The target is a DUF551 domain-containing protein from Bacteroides cellulosilyticus.

Target sequence: MKQTLEEAKREYIEKHVSRNEYASFGAAFEAGVKWKSEQSPWIKAKDQLPDVDENDISEQSEPVLVILSAKGHYEPEILVYNKYYHVWDTADADDYSCNISDDDLWMPIPKFNN

Starting minibinder sequence: DLRRLHRELIAMIAETQAGIADSEYMIRAYERNGVGSGDEAEDYARQKRRAAKLRRFLAMDLERLARYDAQLQ

The two are predicted to dock like this:
Amino acid sequence: MKQTLEEAKREYIEKHVSRNEYASFGAAFEAGVKWKSEQSPWIKAKDQLPDVDENDISEQSEPVLVILSAKGHYEPEILVYNKYYHVWDTADADDYSCNISDDDLWMPIPKFNN
Amino acid sequence: DLRRLHRELIAMIAETQAGIADSEYMIRAYERNGVGSGDEAEDYARQKRRAAKLRRFLAMDLERLARYDAQLQ
């Protein structure tokens, strides 16, 4: 589960205040760096699946990057979540779809605006 | 809204059926002429997987169509 910045700040303060321990500027900076480095952009399928437009007959998500747990690779694939069939599917009609495993990882494809 | 989704589902089913027909045509051609090796064998296996995938989706779509038909009566 992804922790928000405000939740991380609250947790840090509670931990150190309760021990009557004063956090220096250096310690606070290091905690922030650690928190950010521990935040993976990858989302477990068991925790959340990509959004779909339920008013669309296709019930497909936008394309996302997926690391399939069954393949044991770090090489991501570009797939769509299809809610109705409950599969990872290709954006194009092709030979490939697969059942969703709880340990599959996905993330949104970054978009660059001008 | 249900009538729009029903029309769109019919169109989607037709597209899926066309995809199945395309893959099965290629499968039959391979089986008639010899599958070959290398790229041809890989394409034959790919066509079989595609047809199987689309037939699974078609079955689910046909069930959904039956539900929409019943709701529109």

All structures here, and every gain or loss in binding, are computed rather than measured.

## Design 1: Asp61

Swapping the binder's aspartate 61 to valine, in helix 2, reduces predicted binding. Asp61 lies against target Tyr85 and hydrogen bonds to it, whereas the variant cannot be placed reliably. Valine's side chain cannot form that bond, which may explain the loss. The starting sequence remains the working design.

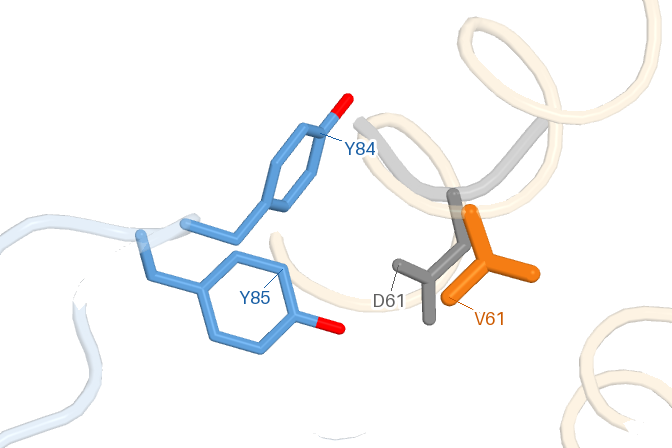
Aspartate 61 to valine, overlaid on the earlier pose, with the old side chain gray, the new one orange, and target Tyr84 and Tyr85 blue. The close-ups each come from a single predicted structure, whose polar contacts are dashed; the discussion ignores those that don't recur across predictions.

## Design 2: Arg56

Arginine 56 to phenylalanine, in helix 2, comes out ahead in the prediction and gives the new working design. The arginine grazes target Ser97; the ring brushes Tyr85 and Val87, plausibly better company for a nonpolar group. Elsewhere, binder Arg46 loses its salt bridge to Asp94, Arg50 its packing with Asp95, and Lys53 its hydrogen bond to the Tyr96 backbone, so the contacts do not fully explain the gain.

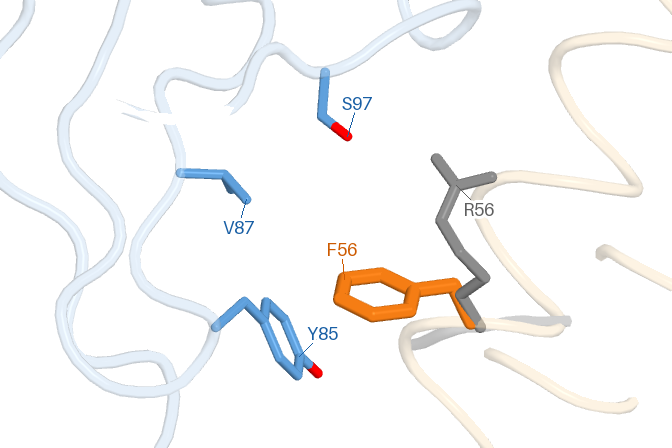
Arginine 56 to phenylalanine, with target Tyr85, Val87 and Ser97.

## Design 3: Val35

Predicted binding is essentially unchanged by valine 35 to proline, and the swap is dropped. Neither residue makes lasting contact with the target from this binder loop. Binder Arg49 gains contact with target Asp95, and Lys53 a hydrogen bond to the Asp94 backbone, without evident benefit.

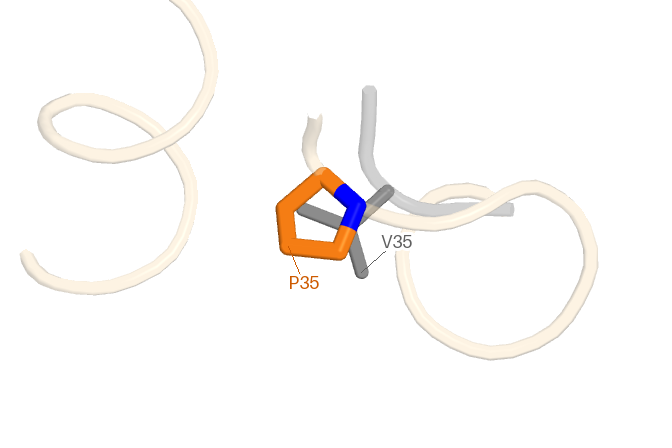
Valine 35 to proline, with no target residue near enough to draw.

## Design 4: Lys53

With lysine 53 to glutamine, in helix 2, the modelled interface deteriorates sharply. In the working design, Lys53 forms salt bridges with target Asp89 and Asp94 and rests against Asp94, Tyr96 and Ser97. The variant has no dependable binding position, probably because a neutral amide cannot replace that charge pairing. Lysine stays.

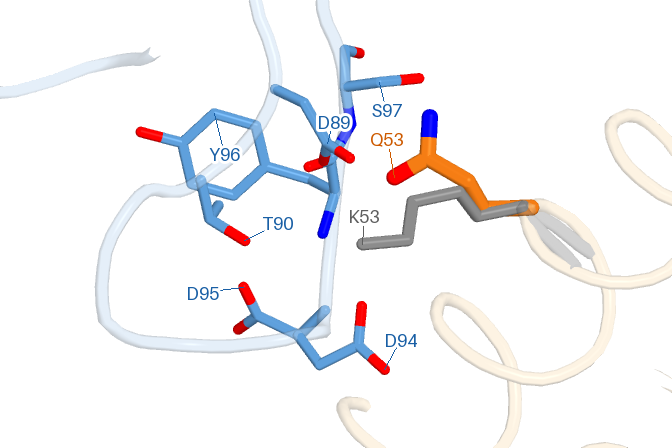
Lysine 53 to glutamine, overlaid on the earlier pose, near target Asp89, Asp94, Tyr96 and Ser97.

## Design 5: Asp61

Aspartate 61 to leucine underperforms badly in silico and is discarded. The hydrogen bond to target Tyr85 is again impossible, and the binder's placement becomes uncertain. With both valine and leucine behind, hydrophobic bulk seems a poor substitute for this polar contact.

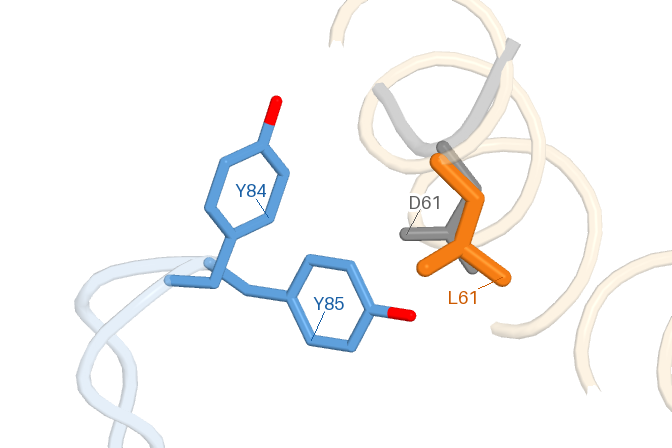
Aspartate 61 to leucine, overlaid on the earlier pose, beside target Tyr84 and Tyr85.

## Design 6: Lys53

Swapping lysine 53 to phenylalanine greatly reduces predicted binding, so lysine is retained. No trustworthy arrangement of the complex emerges. A ring could in principle stack with target Tyr96, but it brings no positive charge to Asp89 and Asp94 and may be too bulky here.

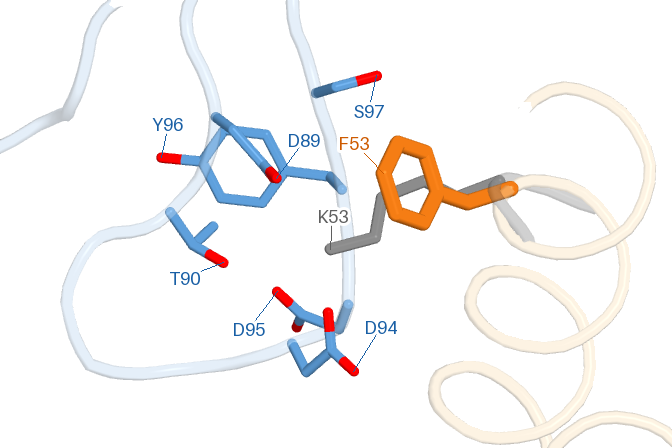
Lysine 53 to phenylalanine, overlaid on the earlier pose, near target Asp89, Asp94 and Tyr96.

## Design 7: Leu9

Leucine 9 to phenylalanine, in helix 1, comes out far behind in the prediction and is not kept. Leu9 sits against target Ile57, while the variant has no well-defined docking position. Both side chains are hydrophobic, so size or shape is the likely problem: the ring may crowd Ile57 or the binder's own helices.

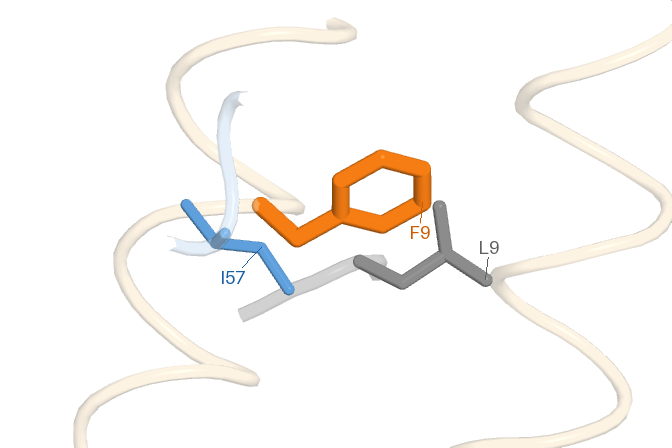
Leucine 9 to phenylalanine, beside target Ile57.

## Design 8: Arg64

The modelled interface deteriorates severely with arginine 64 to aspartate, in helix 2. Arg64 lies along target Ile57 and Tyr84 and forms a salt bridge with Glu59. Aspartate is much shorter and shares the charge of Glu59, which probably explains why the variant cannot be positioned with confidence. Arginine stays.

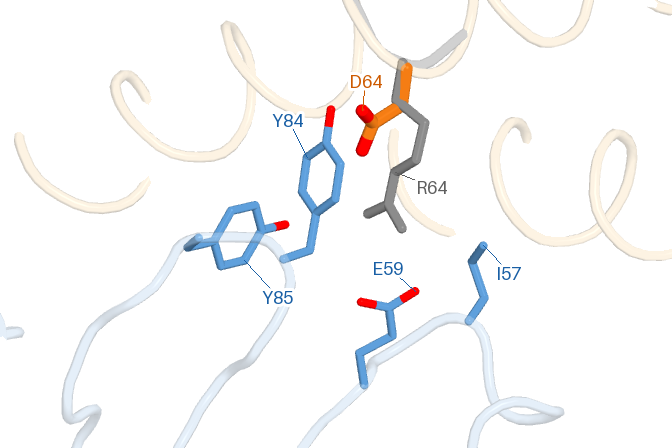
Arginine 64 to aspartate, overlaid on the earlier pose, with target Ile57, Glu59, Tyr84 and Tyr85.

## Design 9: Phe57

The binder's phenylalanine 57 to methionine swap, in helix 2, underperforms in silico and is set aside. The ring covers target Tyr85, Val87 and Asp89; with methionine, the binding geometry is uncertain. This patch appears to prefer a broad, rigid face to a flexible chain.

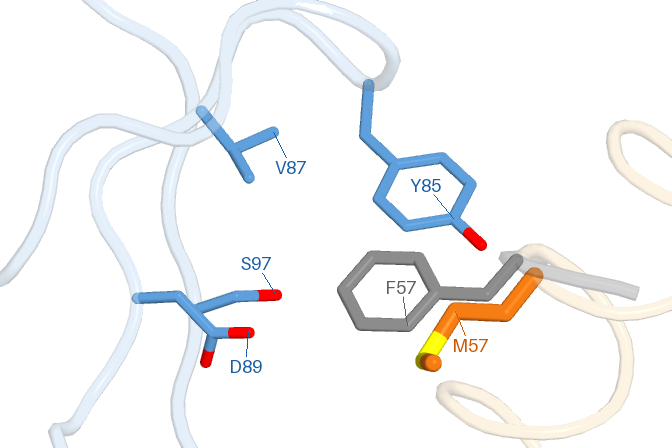
Phenylalanine 57 to methionine, with target Tyr85, Val87, Asp89 and Ser97.

## Design 10: Lys53

Lysine 53 to arginine strongly reduces predicted binding and is rejected. The positive charge that pairs with target Asp89 and Asp94 is preserved, yet no reliable complex results. Alongside glutamine and phenylalanine, this suggests that charge alone is insufficient and that the site suits lysine's slim chain and compact tip.

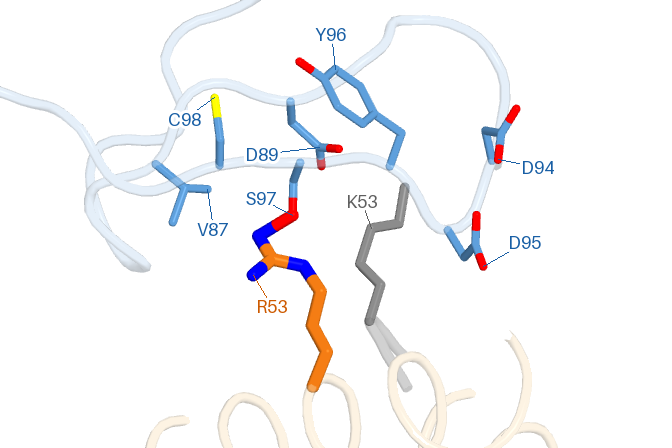
Lysine 53 to arginine, among target residues including Asp89, Asp94, Tyr96 and Ser97.

## Design 11: Arg4

Arginine 4 to serine, in helix 1, falls behind in the prediction, leaving the working design as it is. Arg4 hydrogen bonds to the backbone of target Asn55; serine, presumably too short, makes no persistent contact. Binder Leu9 also loses touch with target Ile57, and Arg67 loses its hydrogen bond to Tyr84, although Arg49 gains contact with Tyr96.

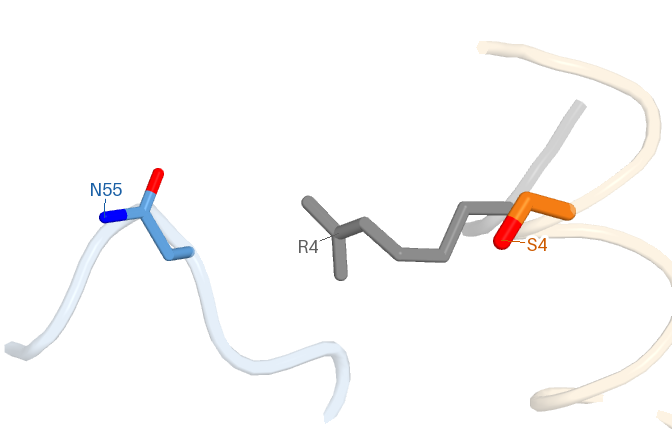
Arginine 4 to serine, beside target Asn55.

## Design 12: Met12

Predicted binding is reduced by methionine 12 to isoleucine, in helix 1, so methionine remains. Both residues touch target Ile57, and the contacts do not explain the difference. An unbranched, flexible chain may simply fit better.

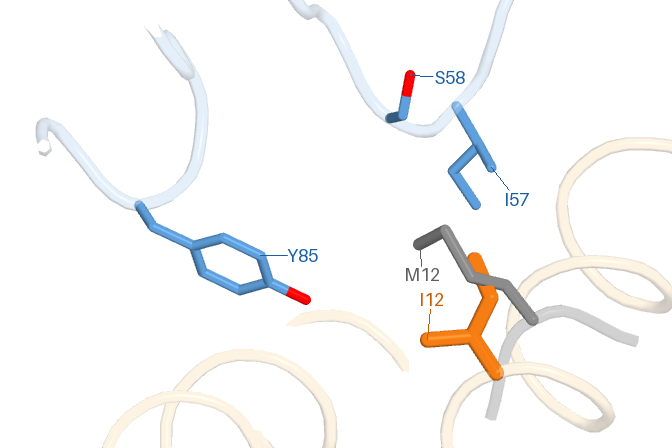
Methionine 12 to isoleucine, with target Ile57, Ser58 and Tyr85.

## Design 13: Tyr68

Tyrosine 68 to phenylalanine, in helix 2, improves the modelled interface and joins the working design. Tyrosine only skims target Ile57, whereas phenylalanine settles against it. Removing the hydroxyl plausibly makes the ring a better neighbour for this nonpolar side chain. Binder Lys53 also gains a hydrogen bond to the backbone of target Asp94.

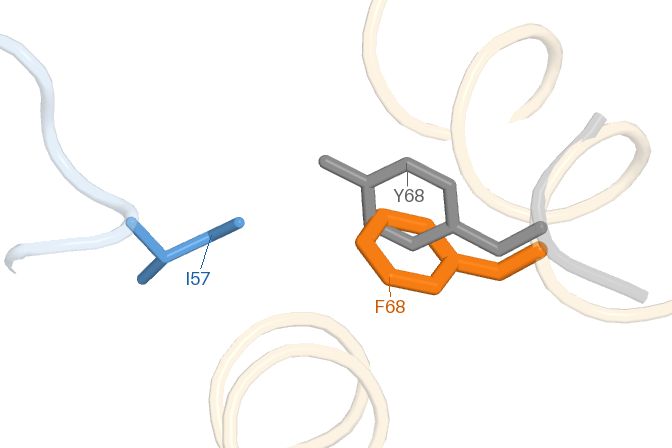
Tyrosine 68 to phenylalanine, beside target Ile57.

## Design 14: Glu42

Glutamate 42 to alanine, in helix 2, leaves predicted binding about the same and is not carried forward. Neither residue engages the target consistently, so this charge may be too remote from the acidic site to matter.

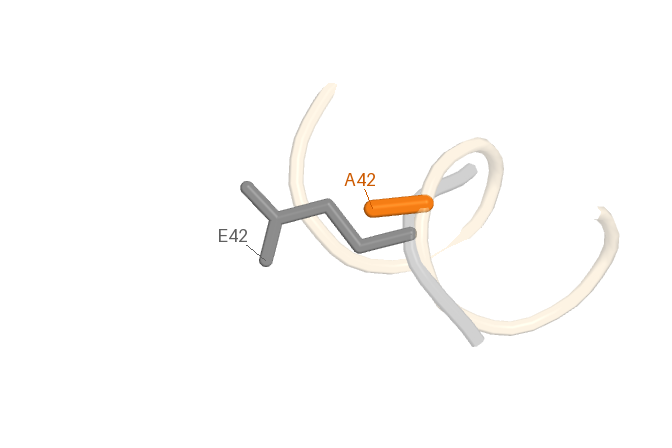
Glutamate 42 to alanine, with no target residue close enough to show.

## Design 15: Ala51

With alanine 51 to leucine, in helix 2, the variant far outperforms the working design in silico and replaces it. Neither residue holds a target contact, but neighbouring contacts change. Binder Arg46 gains a hydrogen bond to the backbone of target Asp94, and Arg49 now leans on Tyr96. Binder Lys53 stops touching Asp94 and moves its hydrogen bond from that backbone to the backbone of Asp95. The effect is probably indirect, perhaps through firmer packing within the binder.

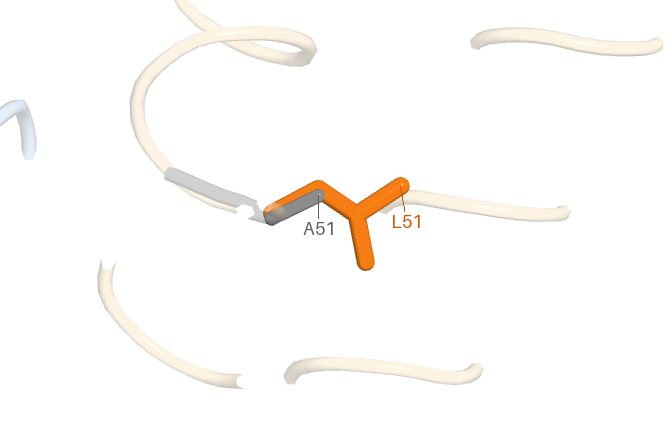
Alanine 51 to leucine, with no target residue within drawing range.

## Design 16: Glu8 and Ala59

Glutamate 8 to aspartate, in helix 1, and alanine 59 to serine, in helix 2, together improve predicted binding, and both are kept. Glu8 touches target Ile57 but sits close to the similarly charged Asp56. Asp8 keeps the contact without that close approach, which may ease repulsion. Binder position 59 has no stable target contact before or after. Neither swap is tested alone, so neither can take the credit.

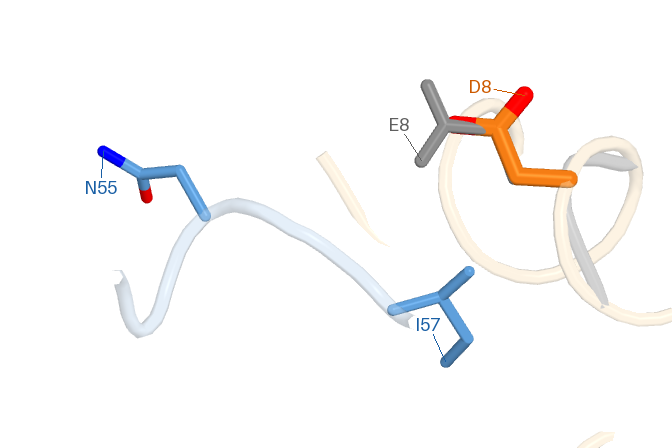
Glutamate 8 to aspartate, with target Asn55 and Ile57.

## What the target wants

Design 16 is the best overall, far ahead of the start in the prediction and with a confidently modelled interface. It carries Asp8, Leu51, Phe56, Ser59 and Phe68.

Final sequence: DLRRLHRDLIAMIAETQAGIADSEYMIRAYERNGVGSGDEAEDYARQKRRLAKLRFFLSMDLERLARFDAQLQ

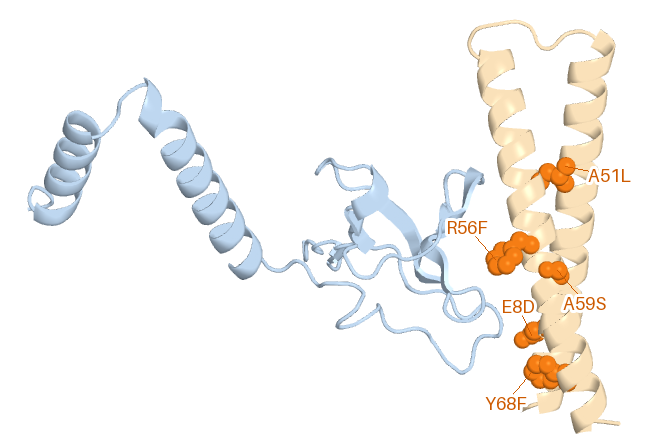
The final complex, with the target pale blue, the binder pale orange and side chains that differ from the start as orange spheres.

Around target Ile57, the predictions favor a largely hydrophobic collar of binder Leu5, Leu9, Met12 and Phe68, with Asp8 alongside. Long, basic side chains flank it: Arg4 reaches the backbone of target Asn55, and Arg64 pairs with Glu59.

At target Tyr84, Tyr85 and Val87, they favor an aromatic ring at binder position 57 and a hydrogen-bonding aspartate at 61, with Met60 and Arg67 adding contacts. Phenylalanine at 56, on the rim, and leucine at 51, off the interface, also help in the models.

At the acidic patch of target Asp89, Asp94 and Asp95, they favor lysine specifically at binder position 53, accompanied by Arg46, Arg49 and Arg50.

The predictions argue against replacing Lys53, even with arginine, and against valine or leucine at 61, aspartate at 64 or serine at 4. They also caution against treating hydrophobic residues as interchangeable: phenylalanine at 9, isoleucine at 12 and methionine at 57 each reduce predicted binding.